The binder covered a largely hydrophobic helical face of the Bacillaceae chemotaxis protein CheC, along with an exposed strand edge and the loops beside it.

CheC sequence: MQIEKLTSVQLDVLREIGNIGAGNAATSMSLLTNQKVDMDVPVVQLIPFGQVMELIGGADELVVAIYLRILGEAPGTVYFIMSLAEAEQLVRQIIHDNSFTLGMEEEIDDFAISALMEAGNILTGSYLSALSDFININMQPSIPNLAIDMAGAILSVGLIELSNVTDYAIVIDTRMNNDEDRNRFKGHFFLLPDTETVPKIFNALGIDYYE

Starting nanobody: DVQLVESGGGLVQAGGSLRVSCAASGRTSSIKFMGWFRQAPGKEREFVAAIRWENGGPYYADSVKGRFTISRDSAKNTVYLQMNSLKPEDTAVYYCAAQVTLPHYPGSTIILRMYWGQGTQVTVSS

Predicted complex (target, then binder):
Amino acid sequence: MQIEKLTSVQLDVLREIGNIGAGNAATSMSLLTNQKVDMDVPVVQLIPFGQVMELIGGADELVVAIYLRILGEAPGTVYFIMSLAEAEQLVRQIIHDNSFTLGMEEEIDDFAISALMEAGNILTGSYLSALSDFININMQPSIPNLAIDMAGAILSVGLIELSNVTDYAIVIDTRMNNDEDRNRFKGHFFLLPDTETVPKIFNALGIDYYE
Amino acid sequence: DVQLVESGGGLVQAGGSLRVSCAASGRTSSIKFMGWFRQAPGKEREFVAAIRWENGGPYYADSVKGRFTISRDSAKNTVYLQMNSLKPEDTAVYYCAAQVTLPHYPGSTIILRMYWGQGTQVTVSS
Repeated sequence: MQIEKLTSVQLDVLREIGNIGAGNAATSMSLLTNQKVDMDVPVVQLIPFGQVMELIGGADELVVAIYLRILGEAPGTVYFIMSLAEAEQLVRQIIHDNSFTLGMEEEIDDFAISALMEAGNILTGSYLSALSDFININMQPSIPNLAIDMAGAILSVGLIELSNVTDYAIVIDTRMNNDEDRNRFKGHFFLLPDTETVPKIFNALGIDYYE
Repeated sequence: DVQLVESGGGLVQAGGSLRVSCAASGRTSSIKFMGWFRQAPGKEREFVAAIRWENGGPYYADSVKGRFTISRDSAKNTVYLQMNSLKPEDTAVYYCAAQVTLPHYPGSTIILRMYWGQGTQVTVSS
């Protein structure tokens, strides 16, 4: 299986899996925040690892990242990434404190860390559960990691182990919107399947393909 | 807190070599990675090299593979970057970075904190 040359049918399958996961994640976030959360149509790309930064808005962008490994039959990595401003708004809604502020220079409040991690657990859990049910493959999340820094720093360190296996990533990027009249609360979901996971997903979906 | 102090920057001719070092002090017991990022004028800060503290495993950006070598002295909490075959495009401020794992109360969540040095200038003349 050559990972570099996915067919249009294979890309459409990956987009559909992304839509199902994003739909369940949007539902769970709506419950957490008591606001309607909408999702944009997923963007699916096969890109070199060095280009992932461009999708986030640049390596110097200050972000909150929640990420974990997918364990079991379909290993990979999931990231949930948002700007500091978006993370601040999310925390305000979860802890019901409109005066809350989030910065890089001070120790982060324990309630803010707990709120961000609860959001991350719900989002990743809903996403993985929807995918696992859809493809009927066991996908178990690892203990999540929380990082707050420049996107380039977080992703460079986080991607080191992934590059040991392949030169390319399959990125399923979706945006979550937490505003009734427009896209106001934005976060990015990345699903970075390990190279060996792509054939397993297609086999589980019963898709025939020629080499 | 973790404090990072870089040293060893300077001016060198293209094709030359330079070694920079970074010493960590303070709460160093939970260092997961140490390494180097660089920032050229008008550009974003980019990854150069890192070393996994547990086993000394090195990682490199494609632009520096084969030319740069990262190493460590775990007893001194110090990381080194040996830069060979230097090019004018290697000119940048080189920042030491350390990723530290911290526990979060309550729970088992892993908090990753990045600490940064103040940077050391490396200038490669043509």

Both chains were numbered sequentially, without an antibody numbering scheme. All structures and binding outcomes here were computed, and none came from an assay.

At the start, the binder's CDR3 ran along the target strand, pairing its backbone with target L146. Binder F33 and Y59 lay against target I160, while the framework covered target M150, A153, S156 and the loop at G58 to D60. Each mutant was built on the best design so far, called the template.

The first mutant carried H104Y/M114I, and with this pair included the binder was predicted to underperform the template by a wide margin. In CDR3, H104 had rested against target I113 and M114 against target D149. The mutant could not be placed on the target with confidence, so there were no new contacts to explain the loss or assign it to either replacement. Both were dropped.

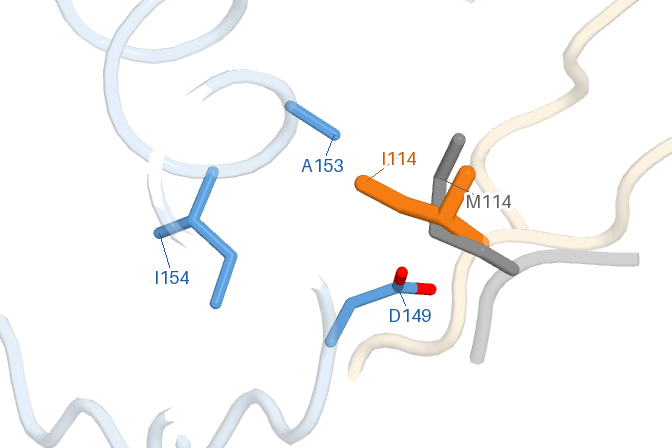
Binder M114I beside target D149, A153 and I154, with the old side chain gray, the new one orange and target residues blue, as in all close-ups. Here and below, any dashes link polar atoms that lie close in one sampled model; the text goes by what most predictions agree on, which may be fewer bonds.

The L112V form of the binder was predicted to grip the target more tightly. This CDR3 position kept its backbone hydrogen bond to target L146 and its contact with N145, while trading target Y67 for A147. Valine is short, β-branched and comfortable in an extended backbone, which may have suited pairing with the strand. L112V entered the template.

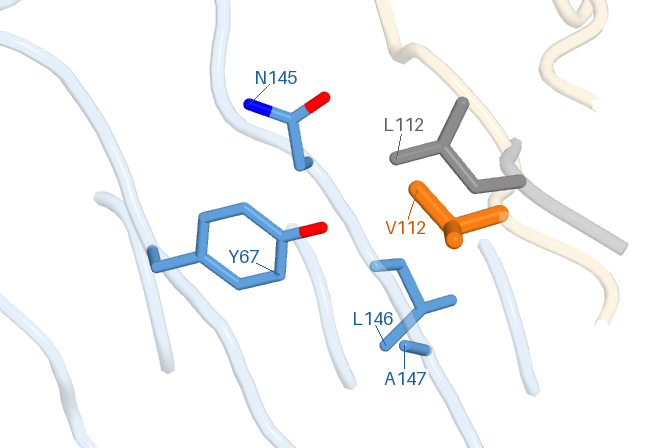
Binder L112V with target Y67, N145, L146 and A147.

Against the template, H104Y on its own likely won on binding. Tyrosine lay against target I113 as histidine had, perhaps covering it better with a larger ring. Elsewhere, binder E44 gained a hydrogen bond to the backbone of target D60, while binder Q39 lost its bond to D60 and binder Q99 drew away from target V157. H104Y was kept, and evidently was not harmful in every setting.

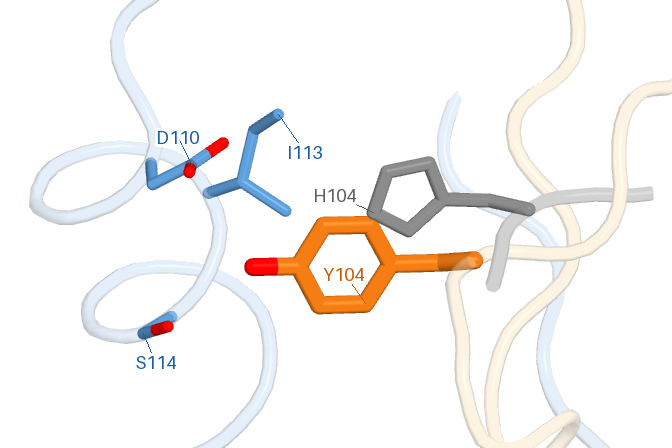
Binder H104Y with target D110, I113 and S114.

With F33L in CDR1, the binder was expected to track the template closely. Phenylalanine had touched target V157, and leucine reached both V157 and I160. An aliphatic side chain seemed to serve this nonpolar patch about as well as a ring. The template retained F33.

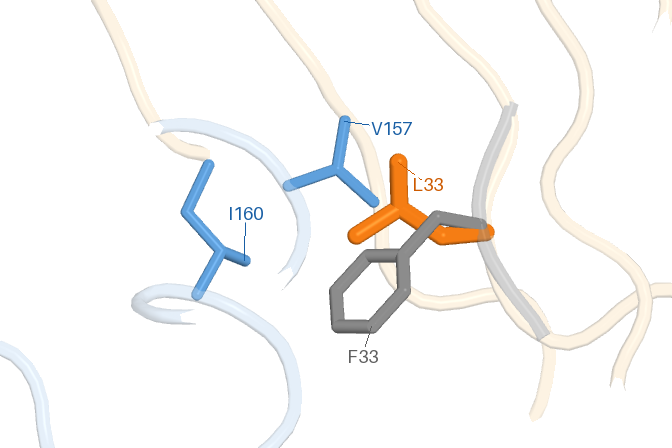
Binder F33L near target V157 and I160, with the old binder laid onto the new pose.

The Q99V/I110R form, changed twice in CDR3, was modelled as holding the target more tightly. Q99 had only grazed target Y67 and V157, whereas valine settled against V157, a sensible nonpolar match. Arginine at 110 gave up isoleucine's packing with target N145 but still met I143, presumably through its aliphatic stem, and preserved the backbone bonds to P144 and L146.

Binder T109 also gained target P144 and binder M114 gained A153, while binder F33 lost V157 and binder R52 lost its salt bridge to E161. Both replacements were carried forward, with no way to divide the credit.

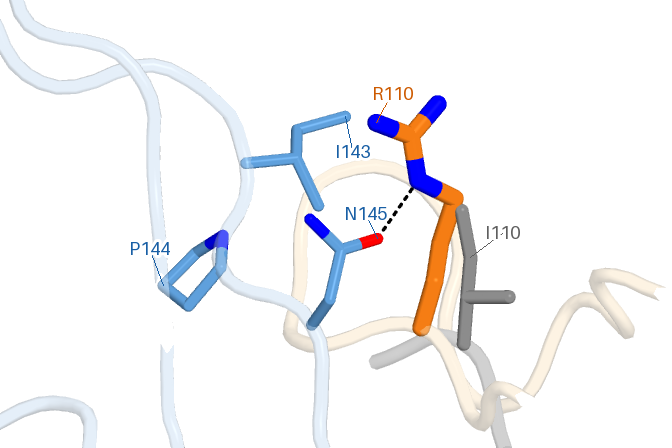
Binder I110R with target I143, P144 and N145.

Set against the template, S108R likely tied on binding. Serine and arginine alike only brushed target I143 and P144, so the added length and charge apparently found no partner at this edge of CDR3. S108 stayed.

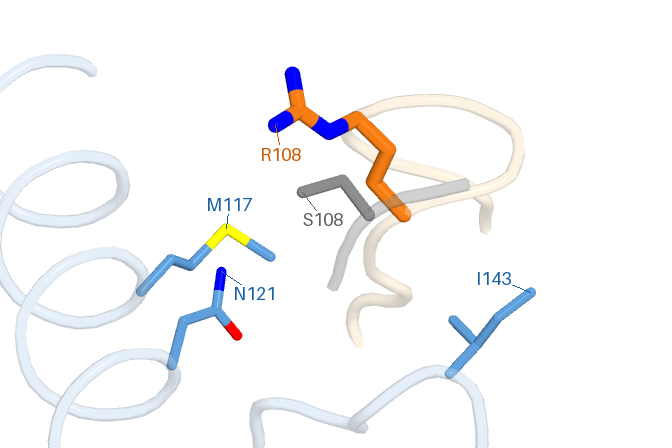
Binder S108R near target M117, N121 and I143.

Once Y105G/M114I was included, the binder was predicted to outbind the template. Y105 in CDR3 had made only glancing contact with target M117, and glycine made no lasting contact. Isoleucine at 114 kept methionine's contacts with target D149 and A153 but lost V157. Binder D62 also came near the like-charged target D167.

These contacts did not explain the gain, though glycine may have relaxed the loop or the stiffer isoleucine may have steadied it. Both were adopted. The template now held both replacements from the first mutant, which suggested that their effect depended on the surrounding residues.

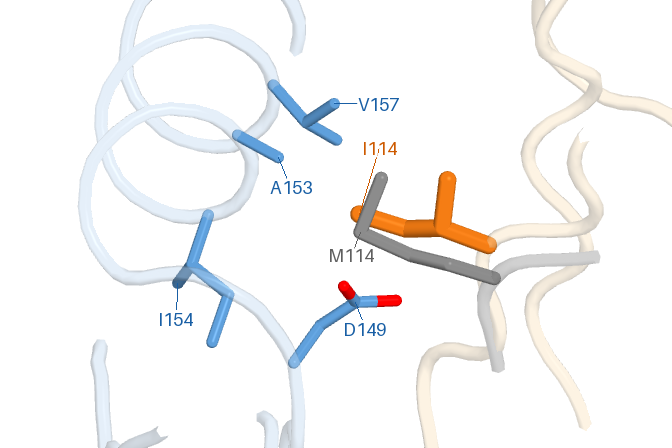
Binder M114I with target D149, A153, I154 and V157.

The S108N form was computed to grip the target about as tightly as the template. Asparagine skimmed target I143 and P144 just as serine had, again suggesting that little rested on this side chain. It was not kept.

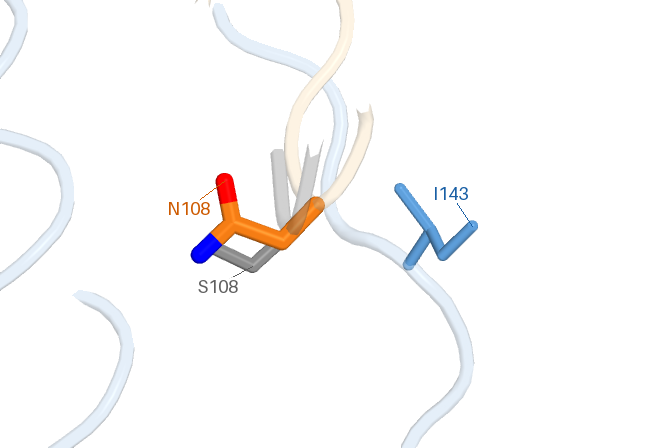
Binder S108N near target I143.

Against the template, F33Y/P58T likely lost on binding. Tyrosine touched target I160 and E161, as phenylalanine did in this template, and neither proline nor threonine at 58 in CDR2 engaged the target steadily. The contacts therefore offered no explanation. A partly buried hydroxyl or a loop loosened by losing proline were both possible costs. The pair was discarded.

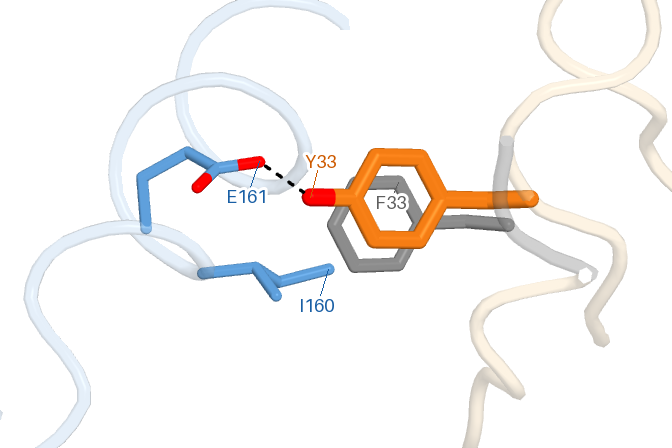
Binder F33Y with target I160 and E161.

With R52G in CDR2, the binder was expected to stay level with the template. Arginine, no longer salt-bridged, had been only marginally in touch with target I160 and E161, and glycine had no stable contact. The side chain seemed dispensable by this stage, but without a gain the template kept it.

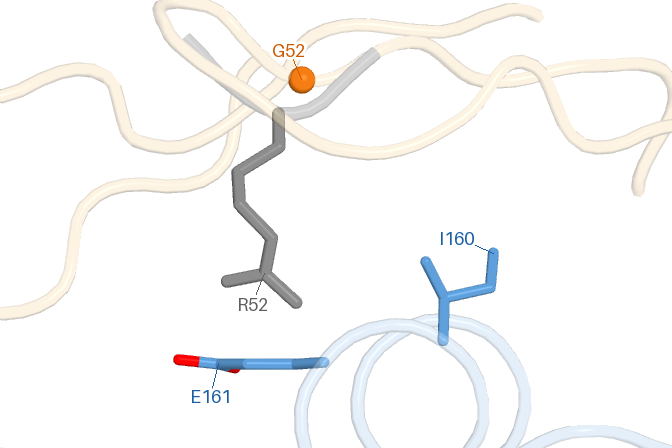
Binder R52G near target I160 and E161.

The Y59F form was predicted to hold the target about as firmly as the template. Either ring lay against target I160, implying that this CDR2 position worked through its aromatic surface and had little use for the hydroxyl. Y59 remained.

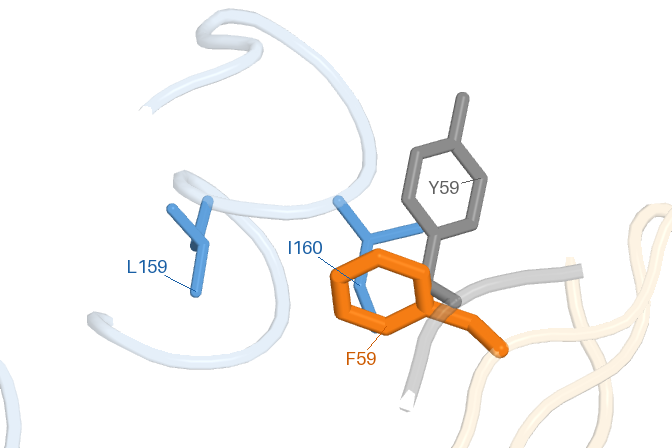
Binder Y59F with target L159 and I160.

Compared with the template, S108N/T109N likely drew even on binding. N108 made fuller contact with target I143 than serine had. At 109, threonine had touched target M117 and P144, while asparagine kept M117, lost P144 and hydrogen-bonded to N121. The new bond may merely have offset the lost packing. Neither replacement was taken up.

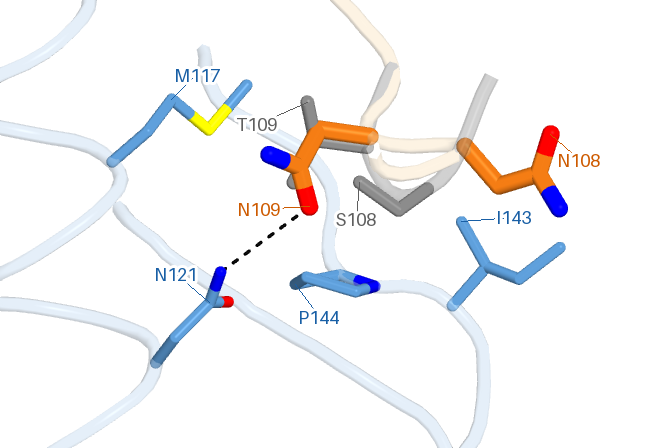
Binder T109N and S108N with target M117, N121, I143 and P144.

When F33Y/T109N was included, the binder was predicted to fall far below the template. Y33 retained target I160 and E161. N109 again kept target M117 and lost P144, this time with no bond to N121, and binder S108 moved against target I143.

Both mutants containing F33Y had now fared worse, which cast suspicion on the hydroxyl, although it was never tested alone. Uncompensated loss of packing at 109 may have added to the cost. The template was unchanged.

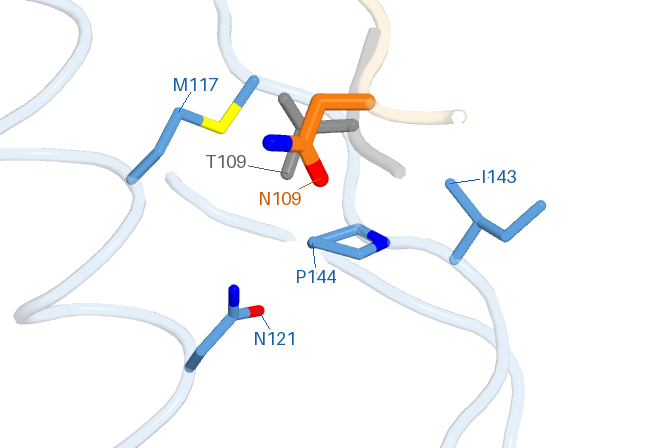
Binder T109N with target M117, N121, I143 and P144.

The S108N/R110P form was modelled as gripping the target far less tightly. N108 lost steady contact with the target. R110 had touched target I143, bonded to N145 and paired its backbone with P144 and L146. Proline lay against I143, P144 and N145, but of those hydrogen bonds it kept only the one to L146. New contacts from binder Y104 to the backbone of target I108, and from binder I111 to target L146, did not make up the difference.

Since S108N alone had been neutral, proline was the probable cause, plausibly because it has no backbone NH to donate to the strand. The mutant was set aside.

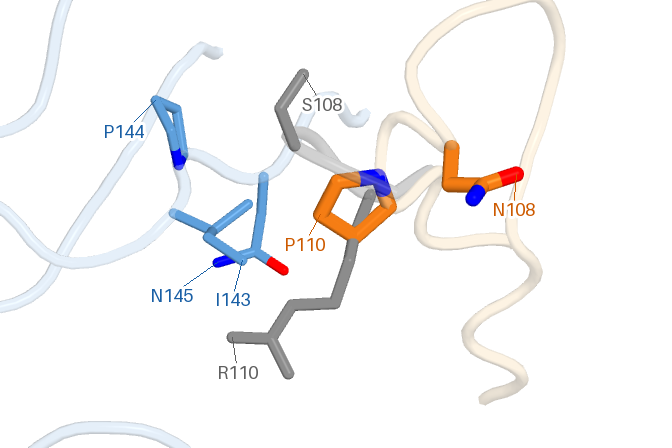
Binder R110P and S108N with target I143, P144 and N145.

Against the template, R110V/V112L likely lost heavily on binding. V110 touched target N145 and stayed paired with L146, but lost I143 and the hydrogen bonds to P144 and N145. L112 kept its backbone bond to target L146 and exchanged N145 for A147. Binder Y104 gained a bond to the backbone of target S114 and binder I114 reached I154, while binder E44 lost its bond to the D60 backbone.

The mutant both reversed an earlier favorable replacement and weakened the strand pairing, so either change could have contributed. Neither was retained.

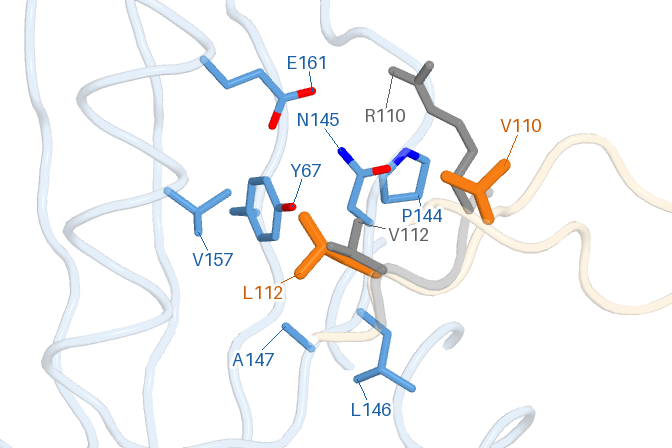
Binder V112L and R110V with target Y67, P144, N145, L146, A147, V157 and E161.

The best design overall carried Q99V/H104Y/Y105G/I110R/V112's reversion aside, that is, Q99V/H104Y/Y105G/I110R/L112V/M114I. It was predicted to bind far better than the starting nanobody, with a confidently modelled interface.

Final nanobody: DVQLVESGGGLVQAGGSLRVSCAASGRTSSIKFMGWFRQAPGKEREFVAAIRWENGGPYYADSVKGRFTISRDSAKNTVYLQMNSLKPEDTAVYYCAAVVTLPYGPGSTRIVRIYWGQGTQVTVSS

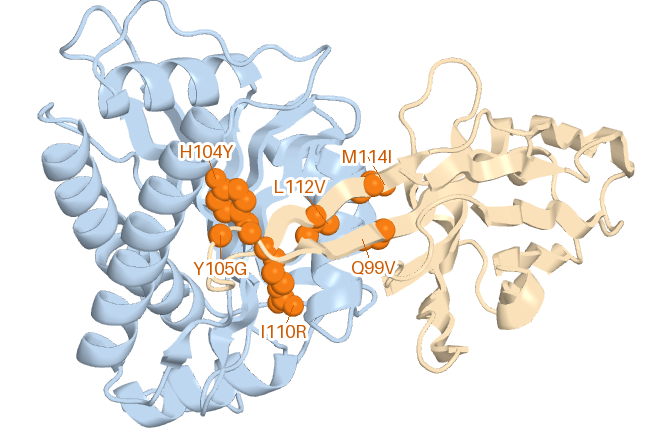
The whole final complex, with the target pale blue, the binder pale orange and side chains that differ from the start as orange spheres.

The predictions favored a CDR3 paired with the target's strand edge at P144 and L146. At binder 110, they favored a residue that preserved both backbone bonds and reached target I143, as arginine did while also bonding to N145. At binder 112, compact valine was preferred to leucine.

On the helices, the favored design placed binder Y104 against target I113 and M117 with a hydrogen bond to S114, V99 against V157, and I114 against D149 and A153. Target I160 was served by nonpolar surface from binder 33 and 59, where leucine and phenylalanine, respectively, also sufficed. The untested framework contacts completed the interface, with binder F37, F47 and W116 covering target M150, A153 and S156, and binder Q39, E44 and R45 holding the loop around target D60.

Binder 52 and 108 appeared tolerant, and glycine at 105 was favored in company with I114. The predictions argued against proline at 110 and a return to leucine at 112, and more tentatively against valine at 110 and tyrosine at 33.